# Substitutions in an antibody Fv against a carrier domain-containing protein

The target was a carrier domain-containing protein: MPFQPEEVRETVLGIIQQLAPEPERFDSAKDLNLVNDLGFHSLALLELAFAIEDDFDLPPIDEETGRGIQTTEQVLEYVLGQLAEQDELVSP

The starting Fv, with each chain numbered sequentially: VH: QVQLVQSGAEVKKPGASVKVSCKASGYTFLEYVMHWVRQAPGQGLEWMGRILPFSGRTKYAPRLQDRVTMTRDTSTSTVYMELSSLRSEDTAVYYCARQILLPHIPMDYWGQGTTVTVSS VL: DVVMTQSPLSLPVTLGQPASISCKSSQSLLRSDGKTYLNWFQQRPGQSPRRLIYEVSNRASGVPDRFSGSGSGTDFTLKISRVEAEDVGVYYCMQSTKKPLTFGQGTRLEIK

Predicted structure:
């Protein structure tokens, strides 16, 4: 069954908040830097990738694409794009 | 050497809780997911849930989610599984099992098991 | 929940002969990454489970080459080309495509 875009947003941002080493600056209304604002380091990013891939049944993210994803909205854009490409996203 | 050493056998009455520990050694604790799987006497295996080591984020089997809690202590490399409101059908051997943080590679190393007996 | 059904549940085999265990899933185990997350575990008498096969056909480290896995979609098979005494135990298939992770009922392999 396809995902609703707002449900995807809610889930992705929830995962980021739960996994963030420094969650006190989290604000779902803002586009925050994972490293600089939320304190993600290499192990936390590894868990984030695992959780996103596992929860959404997504292919492993390659290293180059992963390096280009630095903010909360960029994670969401990636997930939405992957789900749409796989026809798993309800069109807005 | 990789070791997952679980706490000893428990005997409990219905309605009680049990907390089983699983102490890891011989590998980088924060690189592996910890799962809990149980096996009732003469029965197959039932997945209970898993915990991510750094964040502590959990996911539980829907059948158990109201009664199971998994936690970890990174300073002692130990994972805990607590099951509340015990029933006779919770009598089982409880295993911890590690998985590398890659979804397509299943659990590789299992603890020795902890027998939990629930009886009146 | 994905239901995993094994057959046979009991498998007596003569030493040195082949053995074959079927595992069927209630839905496709193909994940969006193009991989099929069907795994096999061995549990020898009195021991914890041991990983045998992952992703349908990949043998785990230390698993003898007499063990092989095959299948696709919903139908999977574990084969032992020549059964040895140490192969006695219960074999479980497990899917990790969907949560909750689910196991087959187990197939007890015995030497007759």
């Amino acid at each position: 069954m396809p995902f609703q875009p707002e449900e995807v947003r809610e889930t992705v941002l929830g995962i980021i908040q739960q996994l963030a080493p420094e969650p006190e600056r989290f604000d779902s209304a803002k586009d925050l830097n994972l490293v600089n604002d939320l304190g993600f380091h290499s192990l936390a990013l590894l868990e984030l990738a695992f959780a996103i891939e596992d929860d959404f049944d997504l292919p492993p993210i390659d290293e180059e694409t992963g390096r280009g994803i630095q903010t909360t909205e960029q994670v969401l854009e990636y997930v939405l794009g992957q789900l749409a490409e796989q026809d798993e996203l309800v069109s807005p | 050497q990789v070791q997952l050493v679980q706490s000893g056998a428990e005997v409990k009455k219905p309605g009680a809780s049990v907390k089983v520990s699983c102490k890891a050694s011989g590998y980088t604790f924060l690189e592996y997911v910890m799962h809990w799987v149980r096996q009732a006497p003469g029965q197959g295996l039932e997945w209970m849930g898993r915990i991510l080591p750094f964040s502590g984020r959990t996911k539980y089997a829907p059948r158990l989610q109201d009664r199971v809690t998994m936690t970890r202590d990174t300073s002692t490399s130990t994972v805990y599984m607590e099951l509340s409101s015990l029933r006779s059908e919770d009598t089982a051997v409880y295993y911890c099992a590690r998985q590398i943080l890659l979804p397509h590679i299943p659990m590789d190393y299992w603890g020795q098991g902890t027998t939990v007996t629930v009886s009146s | 929940d994905v239901v995993m059904t094994q057959s046979p549940l009991s498998l007596p085999v003569t030493l040195g002969q082949p053995a074959s265990i079927s595992c069927k899933s209630s839905q496709s185990l193909l994940r969006s990454d193009g991989k099929t997350y069907l795994n096999w575990f061995q549990q020898r008498p009195g021991q914890s489970p041991r990983r045998l096969i992952y992703e349908v056909s990949n043998r785990a480290s230390g698993v003898p080459d007499r063990f092989s896995g095959s299948g696709s979609g919903t139908d999977f098979t574990l084969k032992i080309s020549r059964v040895e005494a140490e192969d006695v135990g219960v074999y479980y298939c497990m899917q990790s495509t969907k949560k909750p992770l689910t196991f087959g009922q187990g197939t007890r392999l015995e030497i007759k």

All structures and binding effects here were predicted by a model, so experiments might show something different.

## Heavy L52T

The first mutant put threonine in place of heavy Leu52, which lay in CDR-H2 against target Glu47 and Phe50. The predicted effect was positive, and this became the working design. Thr52 kept the Phe50 contact and formed a hydrogen bond to Glu47. Threonine probably suited this mixed surface because it offers a hydroxyl to the carboxylate and a methyl group for packing.

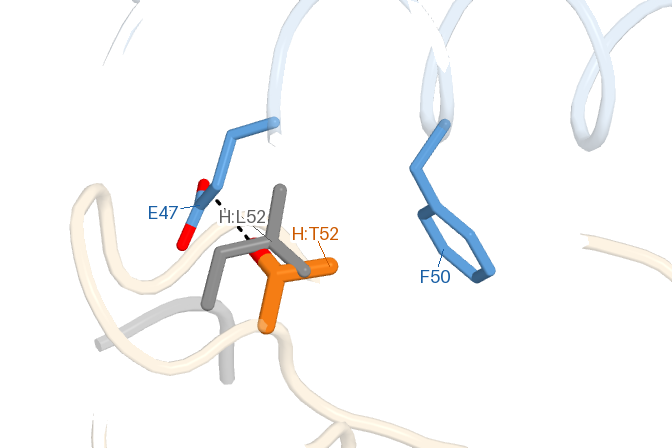
Heavy L52T is shown with the old side chain gray, the new one orange, and target Glu47 and Phe50 blue. The close-ups each come from a single predicted structure, whose polar contacts are dashed; the text follows the consensus of the predictions, so the two can differ.

## Heavy R57Y

Heavy Arg57, changed here to tyrosine, had touched target Ile15 and Gln18, hydrogen-bonded to Gln18 and formed a salt bridge with Asp55. This substitution had a positive predicted effect and was carried forward. Tyr57 spread across target Ile15, Gln18, Leu19, Ala51 and Asp55, with a hydrogen bond to Asp55. Broader coverage of this partly nonpolar patch may have outweighed the lost charge pair.

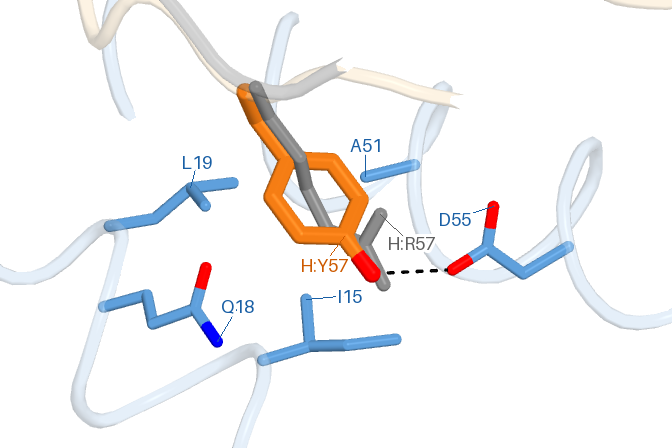
Heavy R57Y appears with target Ile15, Gln18, Leu19, Ala51 and Asp55.

## Heavy Q99F

In CDR-H3, phenylalanine replaced heavy Gln99, which had rested on target Phe50. The predicted effect was strongly negative, so glutamine stayed. Phe99 found no stable target contact, while nearby heavy Pro103 lost target Glu53 and Pro60, and heavy His104 lost Asp57. The rigid ring may have fitted poorly and displaced the loop.

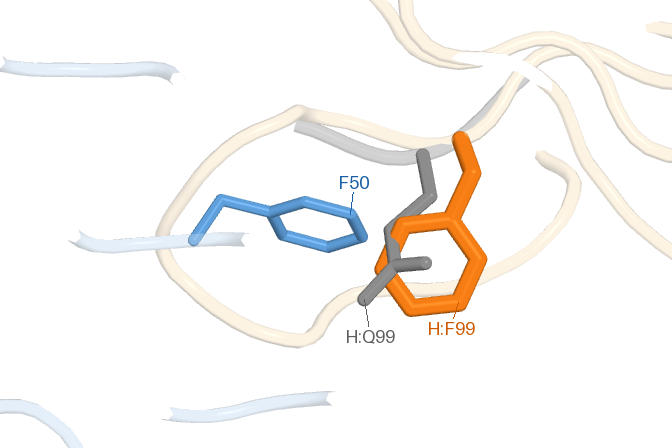
Heavy Q99F is drawn with target Phe50.

## Light K99R

Light Lys99 in CDR-L3 had made salt bridges and backbone-mediated hydrogen bonds with target Asp54 and Asp57. Substituting arginine was neutral in the prediction, and the working design kept lysine. Arg99 packed against Asp54 and retained its backbone bond to Asp57, but formed a salt bridge only with Asp54. Either cation apparently served this acidic patch.

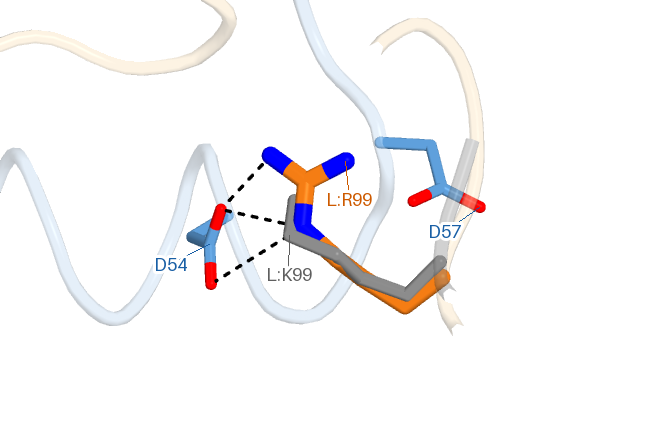
Light K99R is shown beside target Asp54 and Asp57.

## Heavy L102I

Heavy Leu102 in CDR-H3 only grazed target Phe50 before its change to isoleucine. The predicted effect was negligible, and the substitution was left out. Ile102 reached target Pro60, and heavy Pro103 picked up Phe50. Additional contacts therefore did not guarantee better predicted binding.

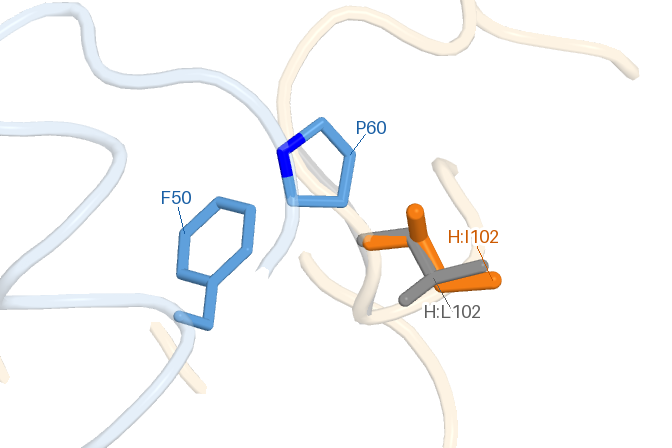
Heavy L102I appears with target Phe50 and Pro60.

## Heavy T52N

Asparagine replaced heavy Thr52, which had hydrogen-bonded to target Glu47 and packed against Glu47 and Phe50. The model gave a strongly negative effect, and threonine remained. The mutant could not be placed reliably on the target, so its contacts could not explain the result. Possibly the longer, flat amide could not reproduce threonine's compact fit.

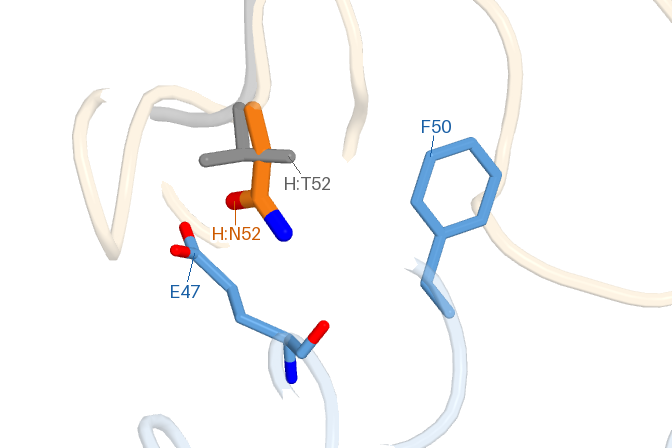
Heavy T52N is laid onto the earlier design's pose, with target Glu47 and Phe50.

## Heavy Y57H

This mutant exchanged heavy Tyr57 for histidine. Tyrosine had covered target Ile15, Gln18, Leu19, Ala51 and Asp55, hydrogen-bonding to the last. The predicted effect was negative, leaving the working design unchanged. His57 touched the same residues and bonded to both Gln18 and Asp55, so its own contacts offered little explanation. The smaller ring may have shifted the pose, since heavy Phe54 stopped packing against target Glu47 and heavy His104 lost Asp57 and Leu58.

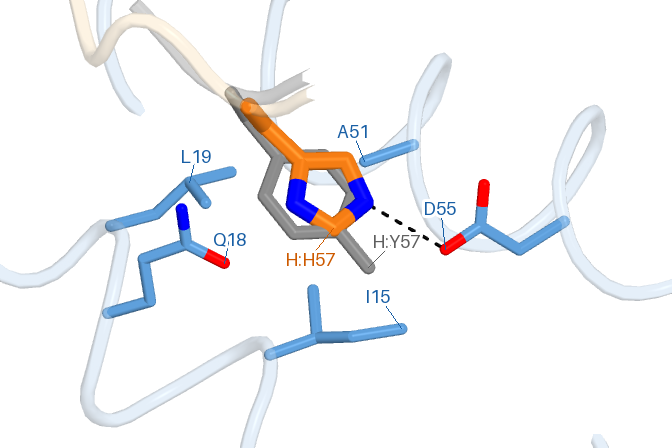
Heavy Y57H is drawn among target Ile15, Gln18, Leu19, Ala51 and Asp55.

## Heavy Y57F

Changing heavy Tyr57 to phenylalanine removed just the hydroxyl from a side chain that had covered that patch and bonded to target Asp55. The effect was predicted to be negative, and tyrosine was retained. Phe57 preserved the packing but lost the hydrogen bond, and heavy His104 again left target Asp57 and Leu58. Together with histidine, this suggested that the site favored a large ring with a polar tip.

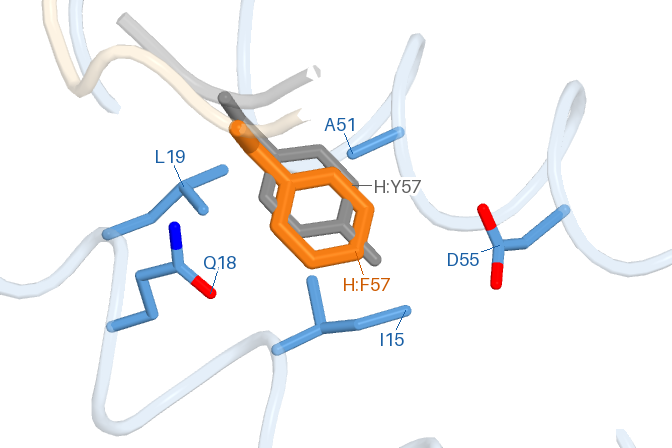
Heavy Y57F is shown with target Ile15, Gln18, Leu19, Ala51 and Asp55.

## Heavy F54L

Heavy Phe54 in CDR-H2 had leaned on target His41 and Glu47, with its backbone hydrogen-bonded to Glu47. Leucine here produced a positive predicted effect and joined the working design. Leu54 kept the backbone bond but packed against target Leu43 and Ala44. These aliphatic neighbors probably suited a nonpolar side chain better than the earlier polar pair.

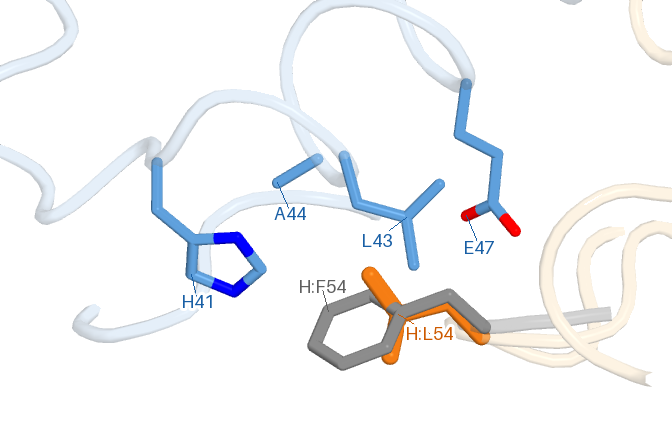
Heavy F54L appears with target His41, Leu43, Ala44 and Glu47.

## Heavy R50L

Leucine replaced heavy Arg50, a CDR-H2 residue that had touched target Phe50 and formed salt bridges with Asp54 and Asp55. The predicted effect was large and negative, so arginine stayed. Leu50 kept only the Phe50 contact, and heavy Tyr57 lost packing against target Ile15, Gln18 and Asp55. Heavy Lys59 paired with Asp55, but apparently could not compensate for the missing charge.

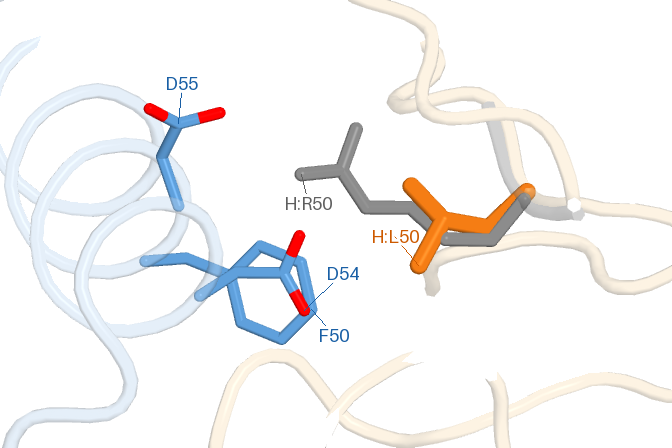
Heavy R50L is drawn with target Phe50, Asp54 and Asp55.

## Heavy L102A

Heavy Leu102, still only brushing target Phe50, was shortened to alanine. With a neutral predicted effect, this mutant was not taken forward. Ala102 made the same marginal contact, although heavy Gln99 lost Phe50 and heavy Leu54 traded its backbone bond to target Glu47 for packing. As isoleucine had also been tolerated, this side chain probably contributed little.

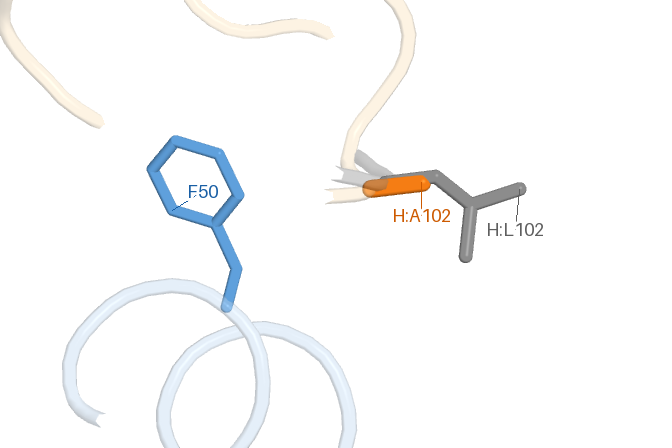
Heavy L102A is shown near target Phe50.

## Heavy R50F

Phenylalanine next took the place of heavy Arg50, the partner of target Phe50, Asp54 and Asp55. The predicted effect was negative, and the working design kept arginine. The new ring contacted target Phe50 and Asp54, while heavy Lys59 formed salt bridges with both aspartates. This partial compensation may explain why phenylalanine cost less than leucine.

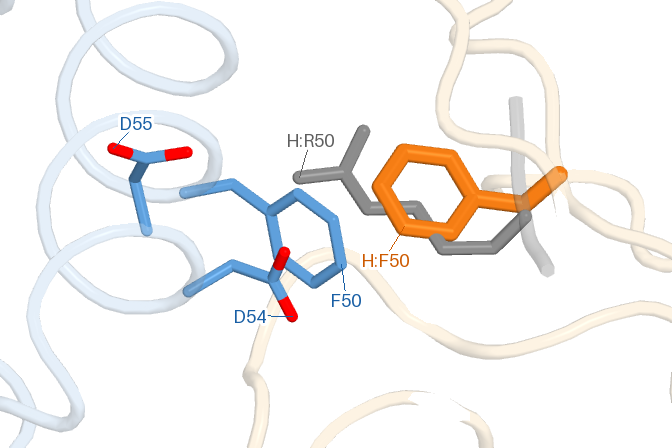
Heavy R50F appears beside target Phe50, Asp54 and Asp55.

## Heavy K59Q

Heavy Lys59 in CDR-H2 had made only a glancing contact with target Asp55. Changing it to glutamine gave a negative predicted effect, and the substitution was dropped. Gln59 hydrogen-bonded to Asp55, but light Lys99 lost its packing and hydrogen bond with target Asp54. Lysine's charge may have helped even at a distance, since electrostatic attraction does not require close contact.

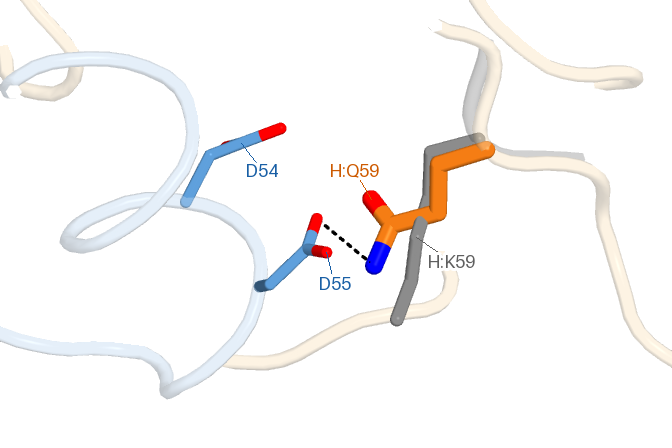
Heavy K59Q is drawn with target Asp54 and Asp55.

## Heavy T52N alongside Leu54

Asparagine again replaced heavy Thr52, the neighbor of target Glu47 and Phe50, now with heavy Leu54 present. The predicted effect was strongly negative, and threonine was kept. This time a pose was obtained, but Asn52 made no lasting target contact. Polarity alone seemed insufficient here, and threonine's shape probably mattered too.

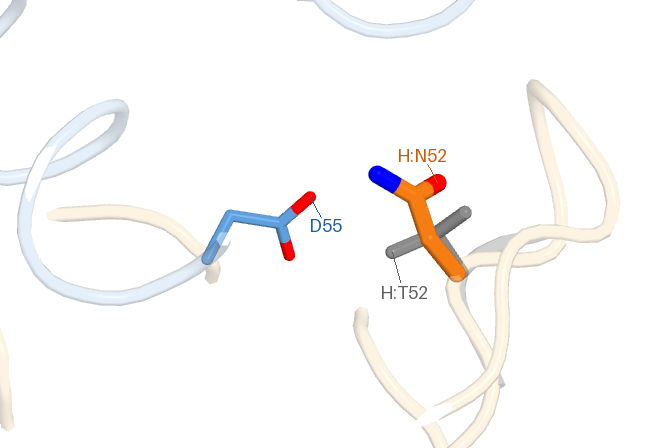
Heavy T52N is shown with target Asp55, with the old binder laid onto the new pose.

## Heavy P103K

Lysine was substituted for heavy Pro103, which had sat in CDR-H3 against target Glu53 and Pro60. The predicted effect was roughly neutral, so proline remained. Lys103 had no consistent partner, but heavy His104 hydrogen-bonded to target Glu53, and heavy Pro53 and Leu54 gained packing against Glu47. These gains may have balanced the losses.

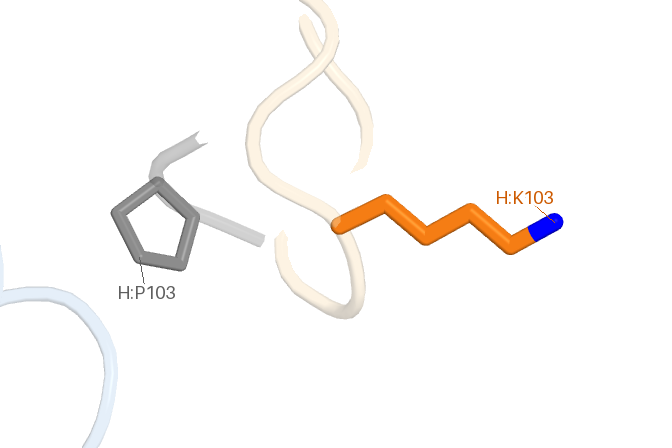
Heavy P103K is shown with the old binder laid onto the new pose and no target residue close enough to draw.

## Light T97K

Light Thr97 in CDR-L3, changed here to lysine, had scarcely reached target Asp57. A negative effect was predicted, and the working design retained threonine. Lys97 made no firmer contact, while light Arg31 lost its hydrogen bond to target Gln86 and light Lys99 lost its packing and hydrogen bond with Asp54. Another cation beside light Lys98 and Lys99 may have unsettled the existing interactions.

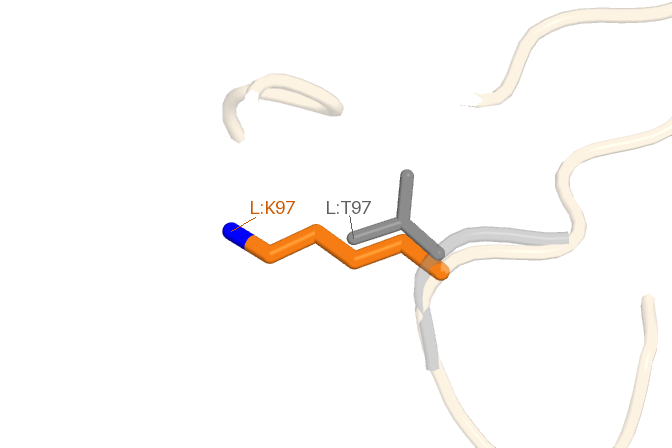
Light T97K is shown with no target residue close enough to draw.

## Heavy L52T, F54L and R57Y together

The best design carried heavy L52T, F54L and R57Y, all in CDR-H2. Their combined predicted effect relative to the start was strongly positive, and the interface was modelled with confidence.

Its sequence was: VH: QVQLVQSGAEVKKPGASVKVSCKASGYTFLEYVMHWVRQAPGQGLEWMGRITPLSGYTKYAPRLQDRVTMTRDTSTSTVYMELSSLRSEDTAVYYCARQILLPHIPMDYWGQGTTVTVSS VL: DVVMTQSPLSLPVTLGQPASISCKSSQSLLRSDGKTYLNWFQQRPGQSPRRLIYEVSNRASGVPDRFSGSGSGTDFTLKISRVEAEDVGVYYCMQSTKKPLTFGQGTRLEIK

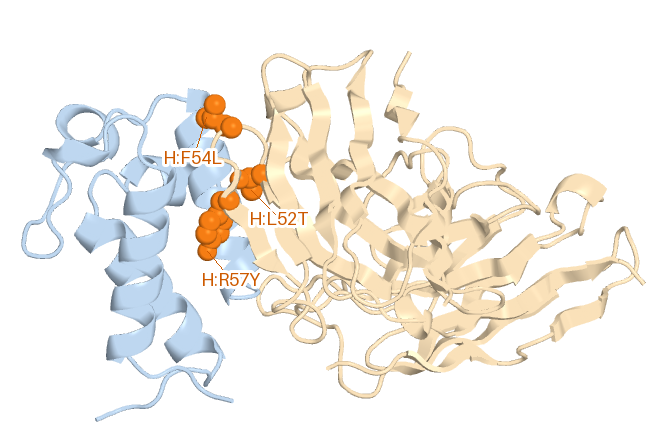
The whole complex is shown with the target pale blue, the binder pale orange, and side chains that differ from the start as orange spheres.

## What this target wanted from a binder

Along the target's helices, the predictions favored CDR-H2 side chains matched to the local polarity. Heavy Thr52 supplied a compact hydroxyl-bearing group at target Glu47 and Phe50, heavy Leu54 an aliphatic surface at Leu43 and Ala44, and heavy Tyr57 a broad ring that also bonded to Asp55. Heavy Val33, Gln99 and Leu101 added packing around target Phe50, though of these only Gln99 was varied.

Near target Asp54, Asp55 and Asp57, the predictions favored well-placed positive charge: arginine at heavy 50, lysine at heavy 59, and either at light 99. Heavy 102 and 103 tolerated the substitutions tried, without benefit. The predictions argued against removing the charge at heavy 50 or 59, adding lysine at light 97, trading heavy Tyr57 for histidine or phenylalanine, and placing asparagine at heavy 52 or phenylalanine at heavy 99.